Biochemist: An arginine on a strand of our target, a DUF1905 domain-containing protein, meets two aspartates and a tryptophan from a 65-residue, two-helix minibinder.

The target is: MENQQLIFKTELLLAGKTATGVEVPAEVVNKLGNTKNPLVKVTINGYTYPSSISVRNGIFMIPVSAEVRENAGIKSGEMIEVGVILDNQPRVIEVPTDFRDALDKSPDAKQHFAILSNSNKKYFIASIEQAKTPEARNRRIEKAIVDLEQKKKL

The starting binder is: SREERIAILHDMIWDYDIMISEVEEEIIQRKKRGELSEEISDRLLRMKATLEDMRDKVRELLNAQ

Here is the predicted structure of the unmutated complex.
Amino acid sequence: MENQQLIFKTELLLAGKTATGVEVPAEVVNKLGNTKNPLVKVTINGYTYPSSISVRNGIFMIPVSAEVRENAGIKSGEMIEVGVILDNQPRVIEVPTDFRDALDKSPDAKQHFAILSNSNKKYFIASIEQAKTPEARNRRIEKAIVDLEQKKKL
Amino acid sequence: SREERIAILHDMIWDYDIMISEVEEEIIQRKKRGELSEEISDRLLRMKATLEDMRDKVRELLNAQ
């Protein structure tokens, strides 16, 4: 059957020094759940990101990271509308076209990149995407290829 | 007990997510202040990736319970 997005309104709560999260109503979790830590896609202010639902002291929680707050334009203490849906599909790492082209030109780098965990693949992509100019981006792509050819440990 | 293990694993996943968020906050704030050198950026991004790896392994263990 079709997996439907569930919507609830809640406060963005401070959960650490700067970290935030939201409480998820038990009825929402019951409609979603079929695992102990379900993977979900969460939507806030039109920004959708992958997350999961954890249990803290009997309360269902979704973390809302600093990156999410920046992209969704929210801060702790705000009332927000949260959309949540089960994410049953494999999480695919999107490789930028210019980086993919560079990998295709270096078989050793491509092979090493392919065996990395998703987190380590995301490290390389994030490093490249933080560049503010095309020149800096190209230098970071070249550095990534060299590091991958040398099989540098993270 | 099994229920105690499940609670611990949930707590670990949450704690990793909090730490990941704190690293992200540091990156964002340094970038806004113009204080995010390549060396600092690389160090913080590596830390984030390690925490994400650890969290994902704990999630696998929790969901196998």
């Amino acid at each position: 059957m079709e997996n439907q997005q569930l919507i609830f309104k809640t406060e963005l709560l401070l959960a650490g020094k700067t970290a935030t999260g939201v409480e998820v109503p038990a009825e929402v979790v019951n409609k979603l759940g079929n695992t102990k830590n379900p993977l979900v896609k969460v939507t806030i202010n039109g920004y959708t990101y992958p997350s999961s639902i954890s249990v803290r002291n009997g309360i269902f929680m979704i973390p809302v990271s600093a990156e999410v707050r920046e992209n969704a334009g929210i801060k702790s203490g705000e009332m927000i509308e949260v959309g949540v849906i089960l994410d049953n599909q494999p999480r695919v790492i999107e490789v930028p076209t210019d980086f993919r082209d560079a990998l295709d030109k270096s078989p050793d780098a491509k092979q090493h990149f392919a065996i990395l965990s998703n987190s380590n693949k995301k490290y390389f992509i994030a490093s490249i995407e933080q560049a503010k100019t095309p020149e800096a981006r190209n230098r970071r792509i070249e550095k990534a290829i060299v590091d991958l050819e040398q099989k540098k440990k993270l | 007990s099994r229920e105690e293990r499940i609670a611990i694993l949930h707590d670990m996943i949450w704690d990793y997510d909090i730490m990941i968020s704190e690293v992200e906050e540091e990156i964002i704030q340094r970038k806004k202040r113009g204080e995010l050198s390549e060396e600092i950026s690389d160090r913080l991004l590596r830390m984030k990736a390690t925490l994400e790896d650890m969290r994902d392994k704990v999630r696998e263990l929790l969901n196998a319970q």

Structural biologist: Every structure and binding verdict here comes from computation rather than experiment.

Biochemist: The binder's terminal Q65 rests against target K36. What would you anticipate from Q65D?

Structural biologist: Essentially no change in predicted binding. D65 makes a backbone hydrogen bond with the same lysine, apparently an even trade. The starting design remains the current lead.

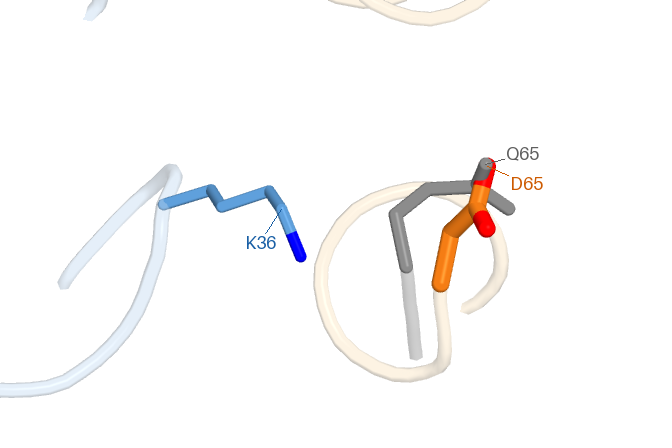
Q65D beside target K36, with the old side chain gray, the new one orange and target residues blue. Dashes in these pictures mark polar contacts in a single prediction; the description keeps to bonds found in a majority of the models.

Biochemist: In the binder's second helix, D42 hydrogen-bonds to target Y123. Would D42E bind weaker or stronger?

Structural biologist: Probably neither, by prediction. Glutamate keeps that bond and reaches target K143, but exposed salt bridges often gain little over contact with water.

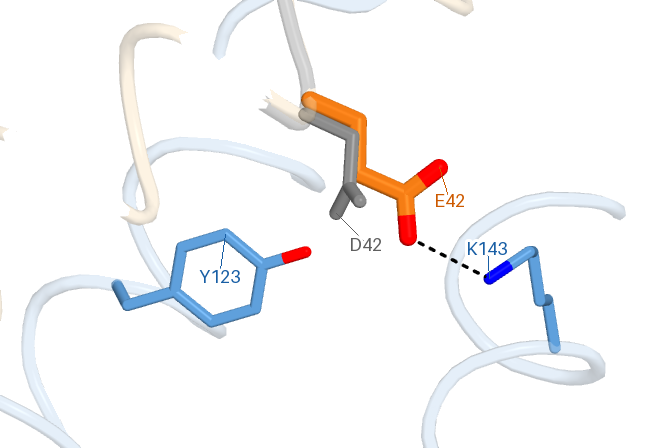
D42E with target Y123 and K143.

Biochemist: Binder H10 bonds to the backbone of target K36 and V55, W14 lies against target R56, M61 and P63, and D53 bonds to target S117. What do H10F, W14V and D53L together do to the complex?

Structural biologist: They are predicted to weaken it greatly, and no reliable binding arrangement emerges. Losing hydrogen bonds and a large ring may explain it, but no single change can be blamed.

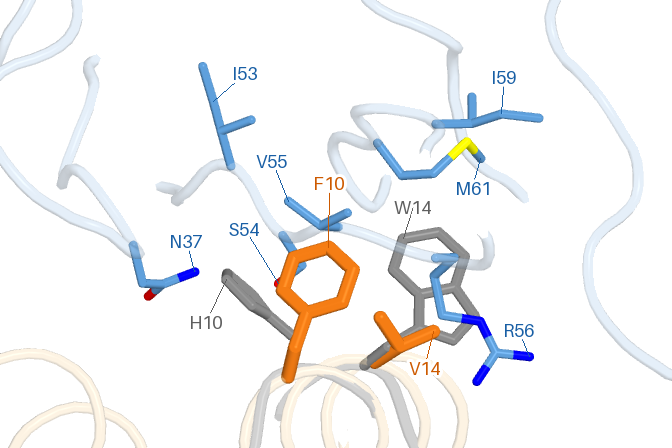
H10F and W14V, laid onto the earlier pose, near target N37, V55, R56 and M61.

Biochemist: Characterise H10Q, which replaces that backbone-binding histidine in the first helix.

Structural biologist: Improved predicted binding, so this becomes the current lead. Q10 hydrogen-bonds to target N37 and still touches V55, while binder D11 and D17 gain bonds to target R56 and S54, respectively. The flexible amide may let the helix settle better.

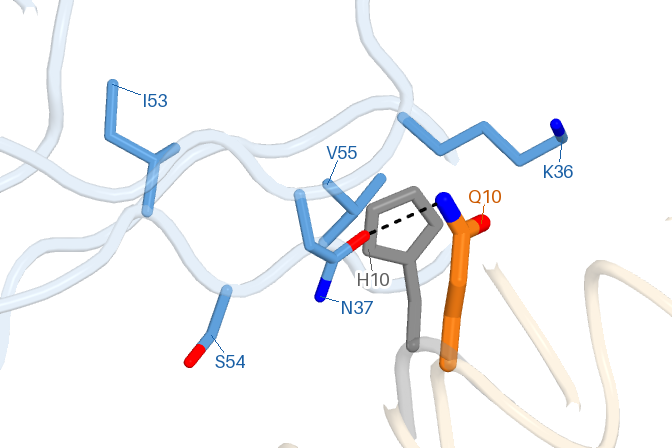
H10Q with target K36, N37, S54 and V55.

Biochemist: Binder E38 pairs with target R139 and R140. What is the expected outcome of E38D?

Structural biologist: Likely comparable to the current lead, so it isn't kept. The shorter acid retains the bridge to R140, which seems sufficient.

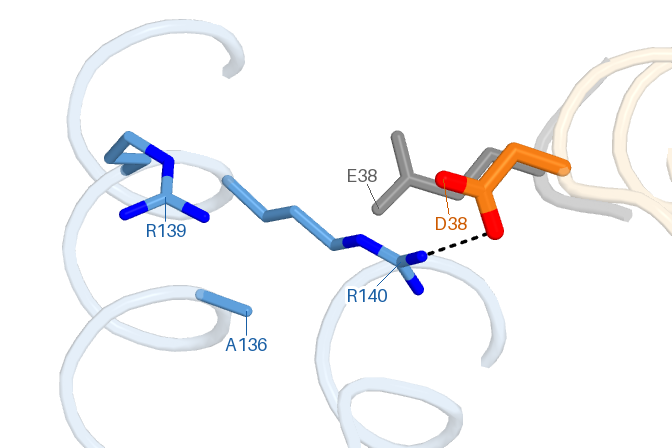
E38D with target R139 and R140.

Biochemist: Binder D17 bonds to target S54 and touches P63. Would skipping D17P mean missing a better binder?

Structural biologist: No, predicted binding declines. Proline keeps the P63 contact without the hydrogen bond, and it probably strains the first helix here.

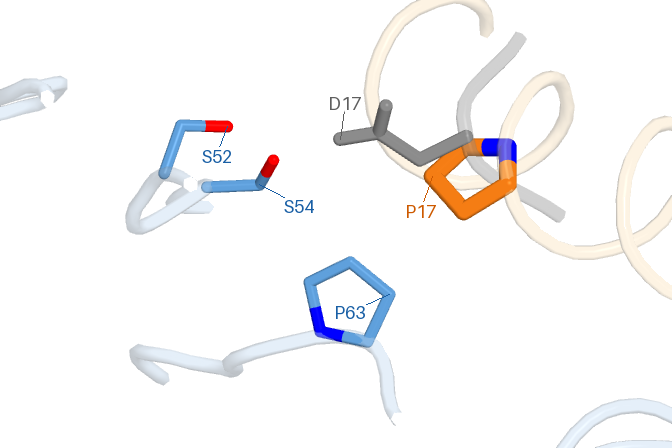
D17P with target S52, S54 and P63.

Biochemist: Binder R46 bonds to target Y123 but sits near the similarly charged K143. What would you anticipate from R46L?

Structural biologist: Essentially no predicted change. Leucine lies against target Y123 and L154. Relief from repulsion may offset the lost hydrogen bonding to the tyrosine.

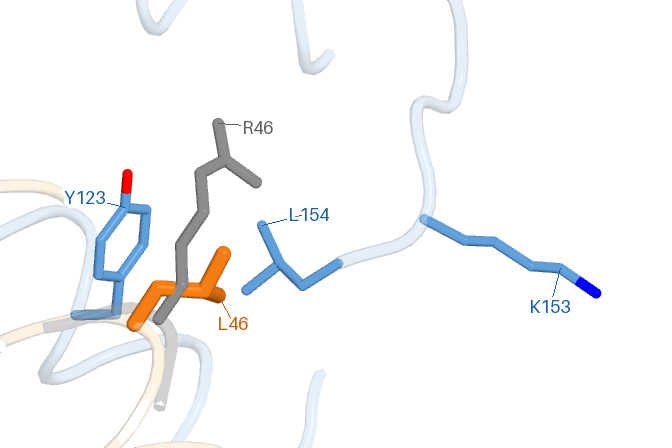
R46L with target Y123 and L154.

Biochemist: Binder I6 touches target K36, E24 grazes target S65, and R46 meets that tyrosine. Would I6W, E24K and R46W together bind weaker or stronger?

Structural biologist: Weaker, the prediction says. W6 meets target V55, K24 skims target S65 and E67, and W46 contacts target Y123 and L154. The bonds recently gained by binder D11 and D17 disappear, perhaps because the helix is displaced, but this step doesn't isolate a cause.

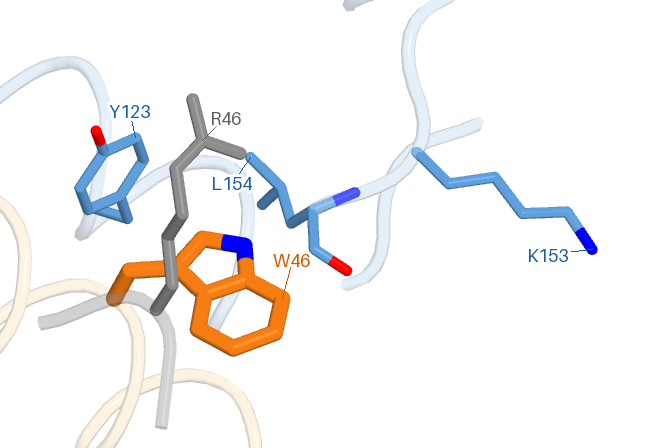
R46W with target Y123 and L154.

Biochemist: Back to binder D17, with its bond to target S54. What does D17L do to the complex?

Structural biologist: Nothing notable to its computed strength, though the binder shifts. Leucine touches target P63 and also gives up the bond, suggesting that proline's problem is backbone geometry.

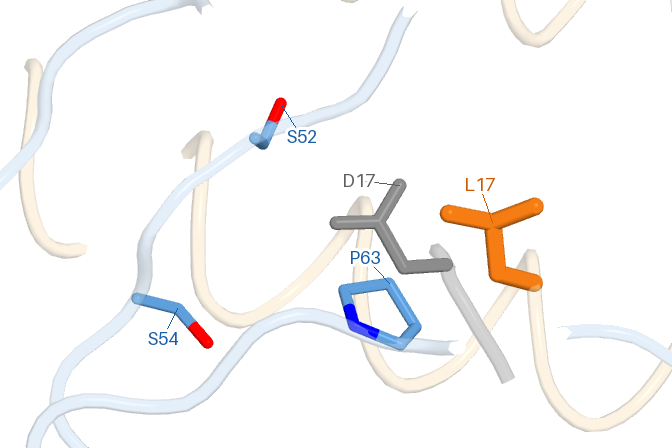
D17L with target S52, S54 and P63.

Biochemist: In the second helix, binder E52 forms a salt bridge with target K122. Characterise E52Y.

Structural biologist: Impaired binding, as modelled. The bridge goes and tyrosine only brushes target S119. Its bulky ring may fit this polar patch poorly.

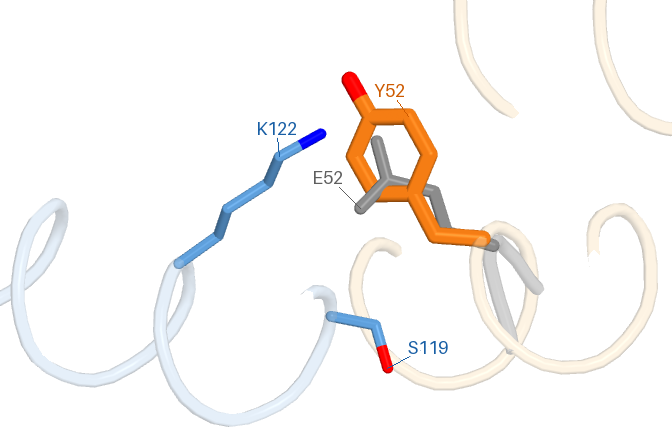
E52Y with target S119 and K122.

Biochemist: In the first helix, binder E25 bridges to target R69 and touches T18 and A66. What is expected of E25L?

Structural biologist: Likely much impaired relative to the current lead. Leucine keeps both of those contacts but loses the bridge. A bulky, greasy group may be unwelcome beside the arginine.

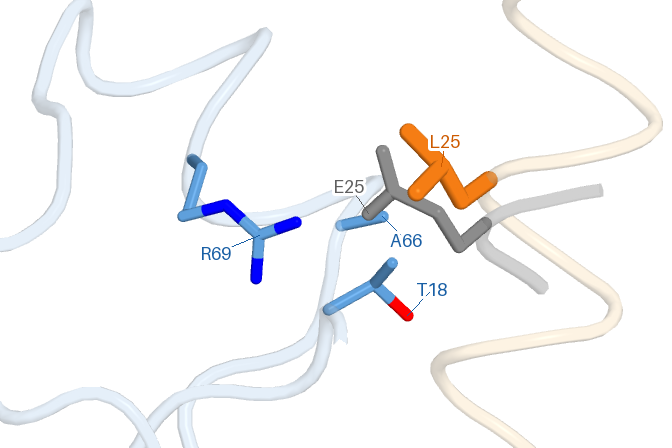
E25L with target T18, A66 and R69.

Biochemist: Binder E25, R46 and D53 engage target R69, Y123 and S117, respectively. Would dropping the combination E25A, R46Q and D53S mean missing a better binder?

Structural biologist: No, it is predicted to bind about the same. A25 grazes target T18 and A66, Q46 leans on target Y123, and S53 skims target S119. Unless the other changes compensate, the lost bridge alone cannot explain E25L.

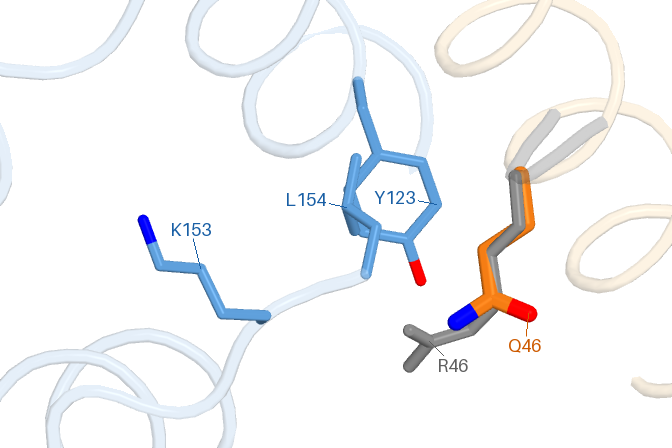
R46Q with target Y123 and L154.

Biochemist: What would you anticipate from E52M, again replacing the partner of target K122?

Structural biologist: Essentially no change in modelled binding. Methionine lightly touches target S119 and K122, and binder D56 gains a bond to S119. This bridge looks dispensable, so tyrosine's cost may lie in its shape.

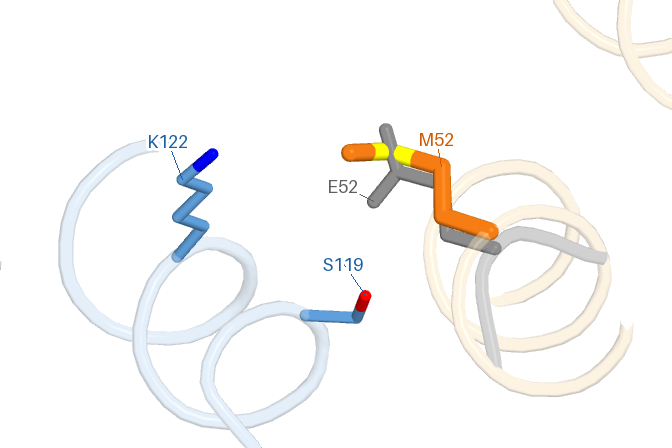
E52M with target S119 and K122.

Biochemist: Late in the first helix, binder I28 sits against target A66 and E67. Would I28M bind weaker or stronger?

Structural biologist: Stronger, by prediction, and it joins H10Q in the current lead. Methionine has the same partners, so local contacts don't explain the gain. Elsewhere, binder Q10 trades target N37 for the T35 backbone and binder I18 meets target M61, hinting at a reseated helix.

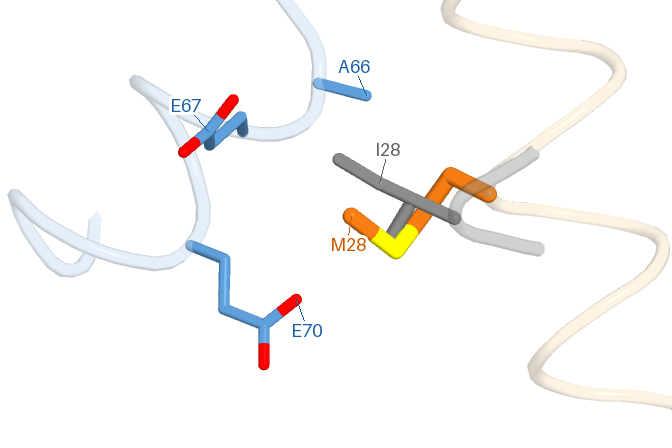
I28M with target A66, E67 and E70.

Biochemist: Binder Q10 now bonds to the backbone of target T35 and K36. What does Q10S do to the complex?

Structural biologist: It is expected to weaken it. Serine bonds to the backbone of target V55 instead, and is probably too short to reach the loop that glutamine holds.

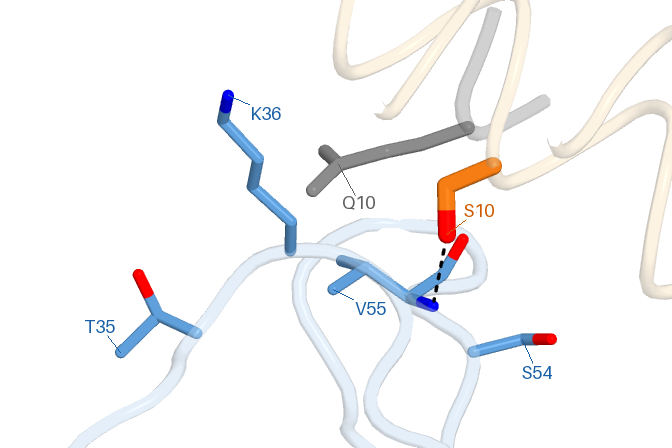
Q10S with target T35, K36 and V55.

Biochemist: Binder D15 pairs with target R56. Characterise D15P.

Structural biologist: Roughly unchanged predicted binding. Proline makes no lasting target contact, and binder D11 loses its bridge to R56 too. New contacts from binder W14 and D17 may compensate, but the tolerance of a helical proline is largely unexplained.

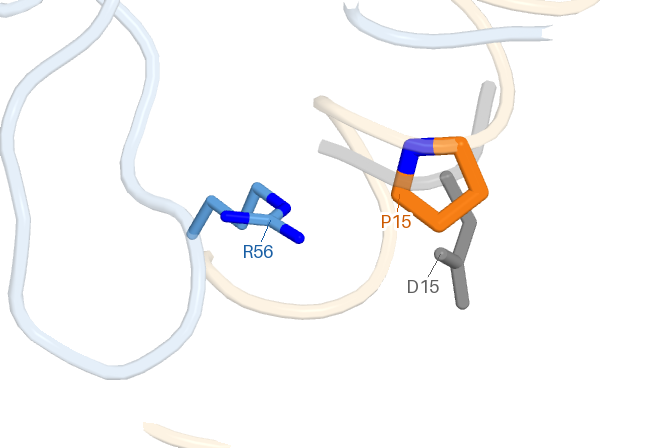
D15P with target R56.

Biochemist: Binder Q10 holds that target loop, E25 pairs with target R69, and A49 makes a backbone bond with target S119. What is expected of Q10H, E25D and A49V together?

Structural biologist: Likely much impaired. H10 touches target K36 and V55 without the loop bonds, D25 keeps its bridge and bonds to target T18 and A66, and V49 meets target S119, N120, Y123 and L154. Extra contacts may reflect crowding, though the changes can't be separated.

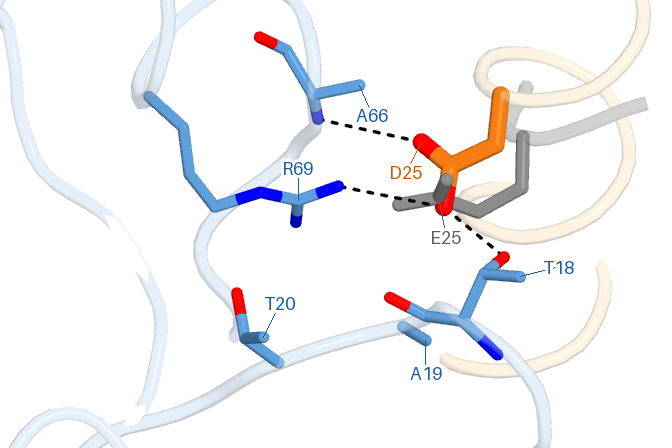
E25D with target T18, A66 and R69.

Biochemist: Binder S21 touches target A19, L36 in the connecting loop grazes target Q130, and E38 pairs with target R140. Would skipping the combination S21G, L36Y and E38D mean missing a better binder?

Structural biologist: Yes, it is predicted to bind better, and all three enter the current lead. G21 hardly reaches A19, Y36 lies against Q130 and hydrogen-bonds to it, and D38 keeps the bridge. Tyrosine is a plausible contributor, but only E38D has been seen alone, with little effect in an earlier design.

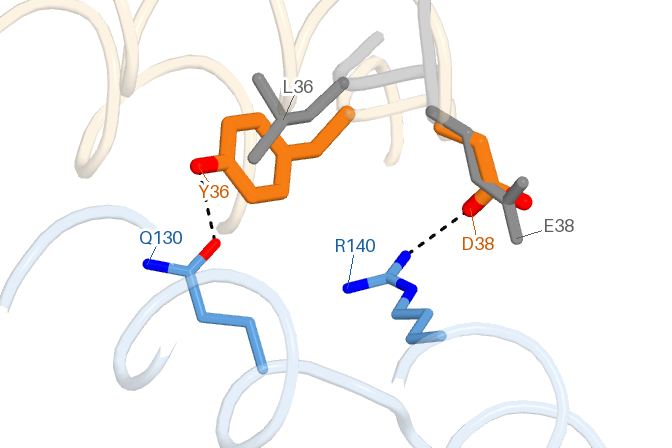
E38D and L36Y with target Q130 and R140.

Biochemist: Binder W14 nestles among target S54, V55, R56, I59 and M61. What would you anticipate from W14S?

Structural biologist: A large predicted decline, with no dependable placement of the binder. Serine presumably cannot cover the strand surface that the indole ring does.

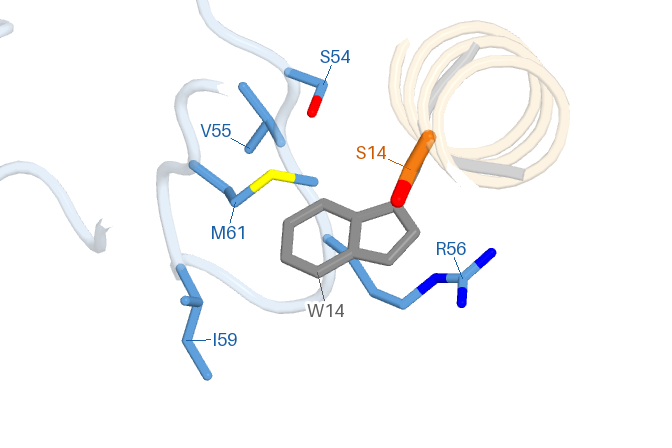
W14S, laid onto the earlier pose, near target S54, V55, R56, I59 and M61.

Biochemist: Which design comes out best overall?

Structural biologist: The one carrying H10Q, S21G, I28M, L36Y and E38D, predicted to bind far better than the start, with a confidently modelled interface.

Its sequence is: SREERIAILQDMIWDYDIMIGEVEEEIMQRKKRGEYSDEISDRLLRMKATLEDMRDKVRELLNAQ

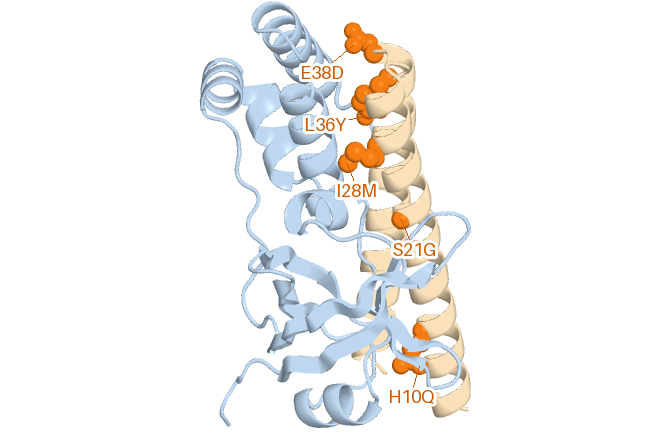
The final complex, with the target pale blue, the binder pale orange and side chains that differ from the start as orange spheres.

Biochemist: So what does this target want from a binder?

Structural biologist: The predictions favor a first helix with tryptophan at 14 covering the target's strands, glutamine at 10 reaching the backbone of target T35 and K36, and methionine at 28 against target A66. Glutamate at 25 suits target R69, although alanine passes in one combination. Binder E22, bonded to the target's K17 to A19 loop, and binder L45, against target Y123, persist but are never varied.

The predictions also favor tyrosine at binder position 36, beside target Q130, as a package with G21 and D38. Binder positions 15, 42, 46 and 65 look more forgiving, and adding or removing a salt bridge often matters little. They disfavor small residues at 14, serine at 10, proline at 17, leucine at 25 and tyrosine at 52.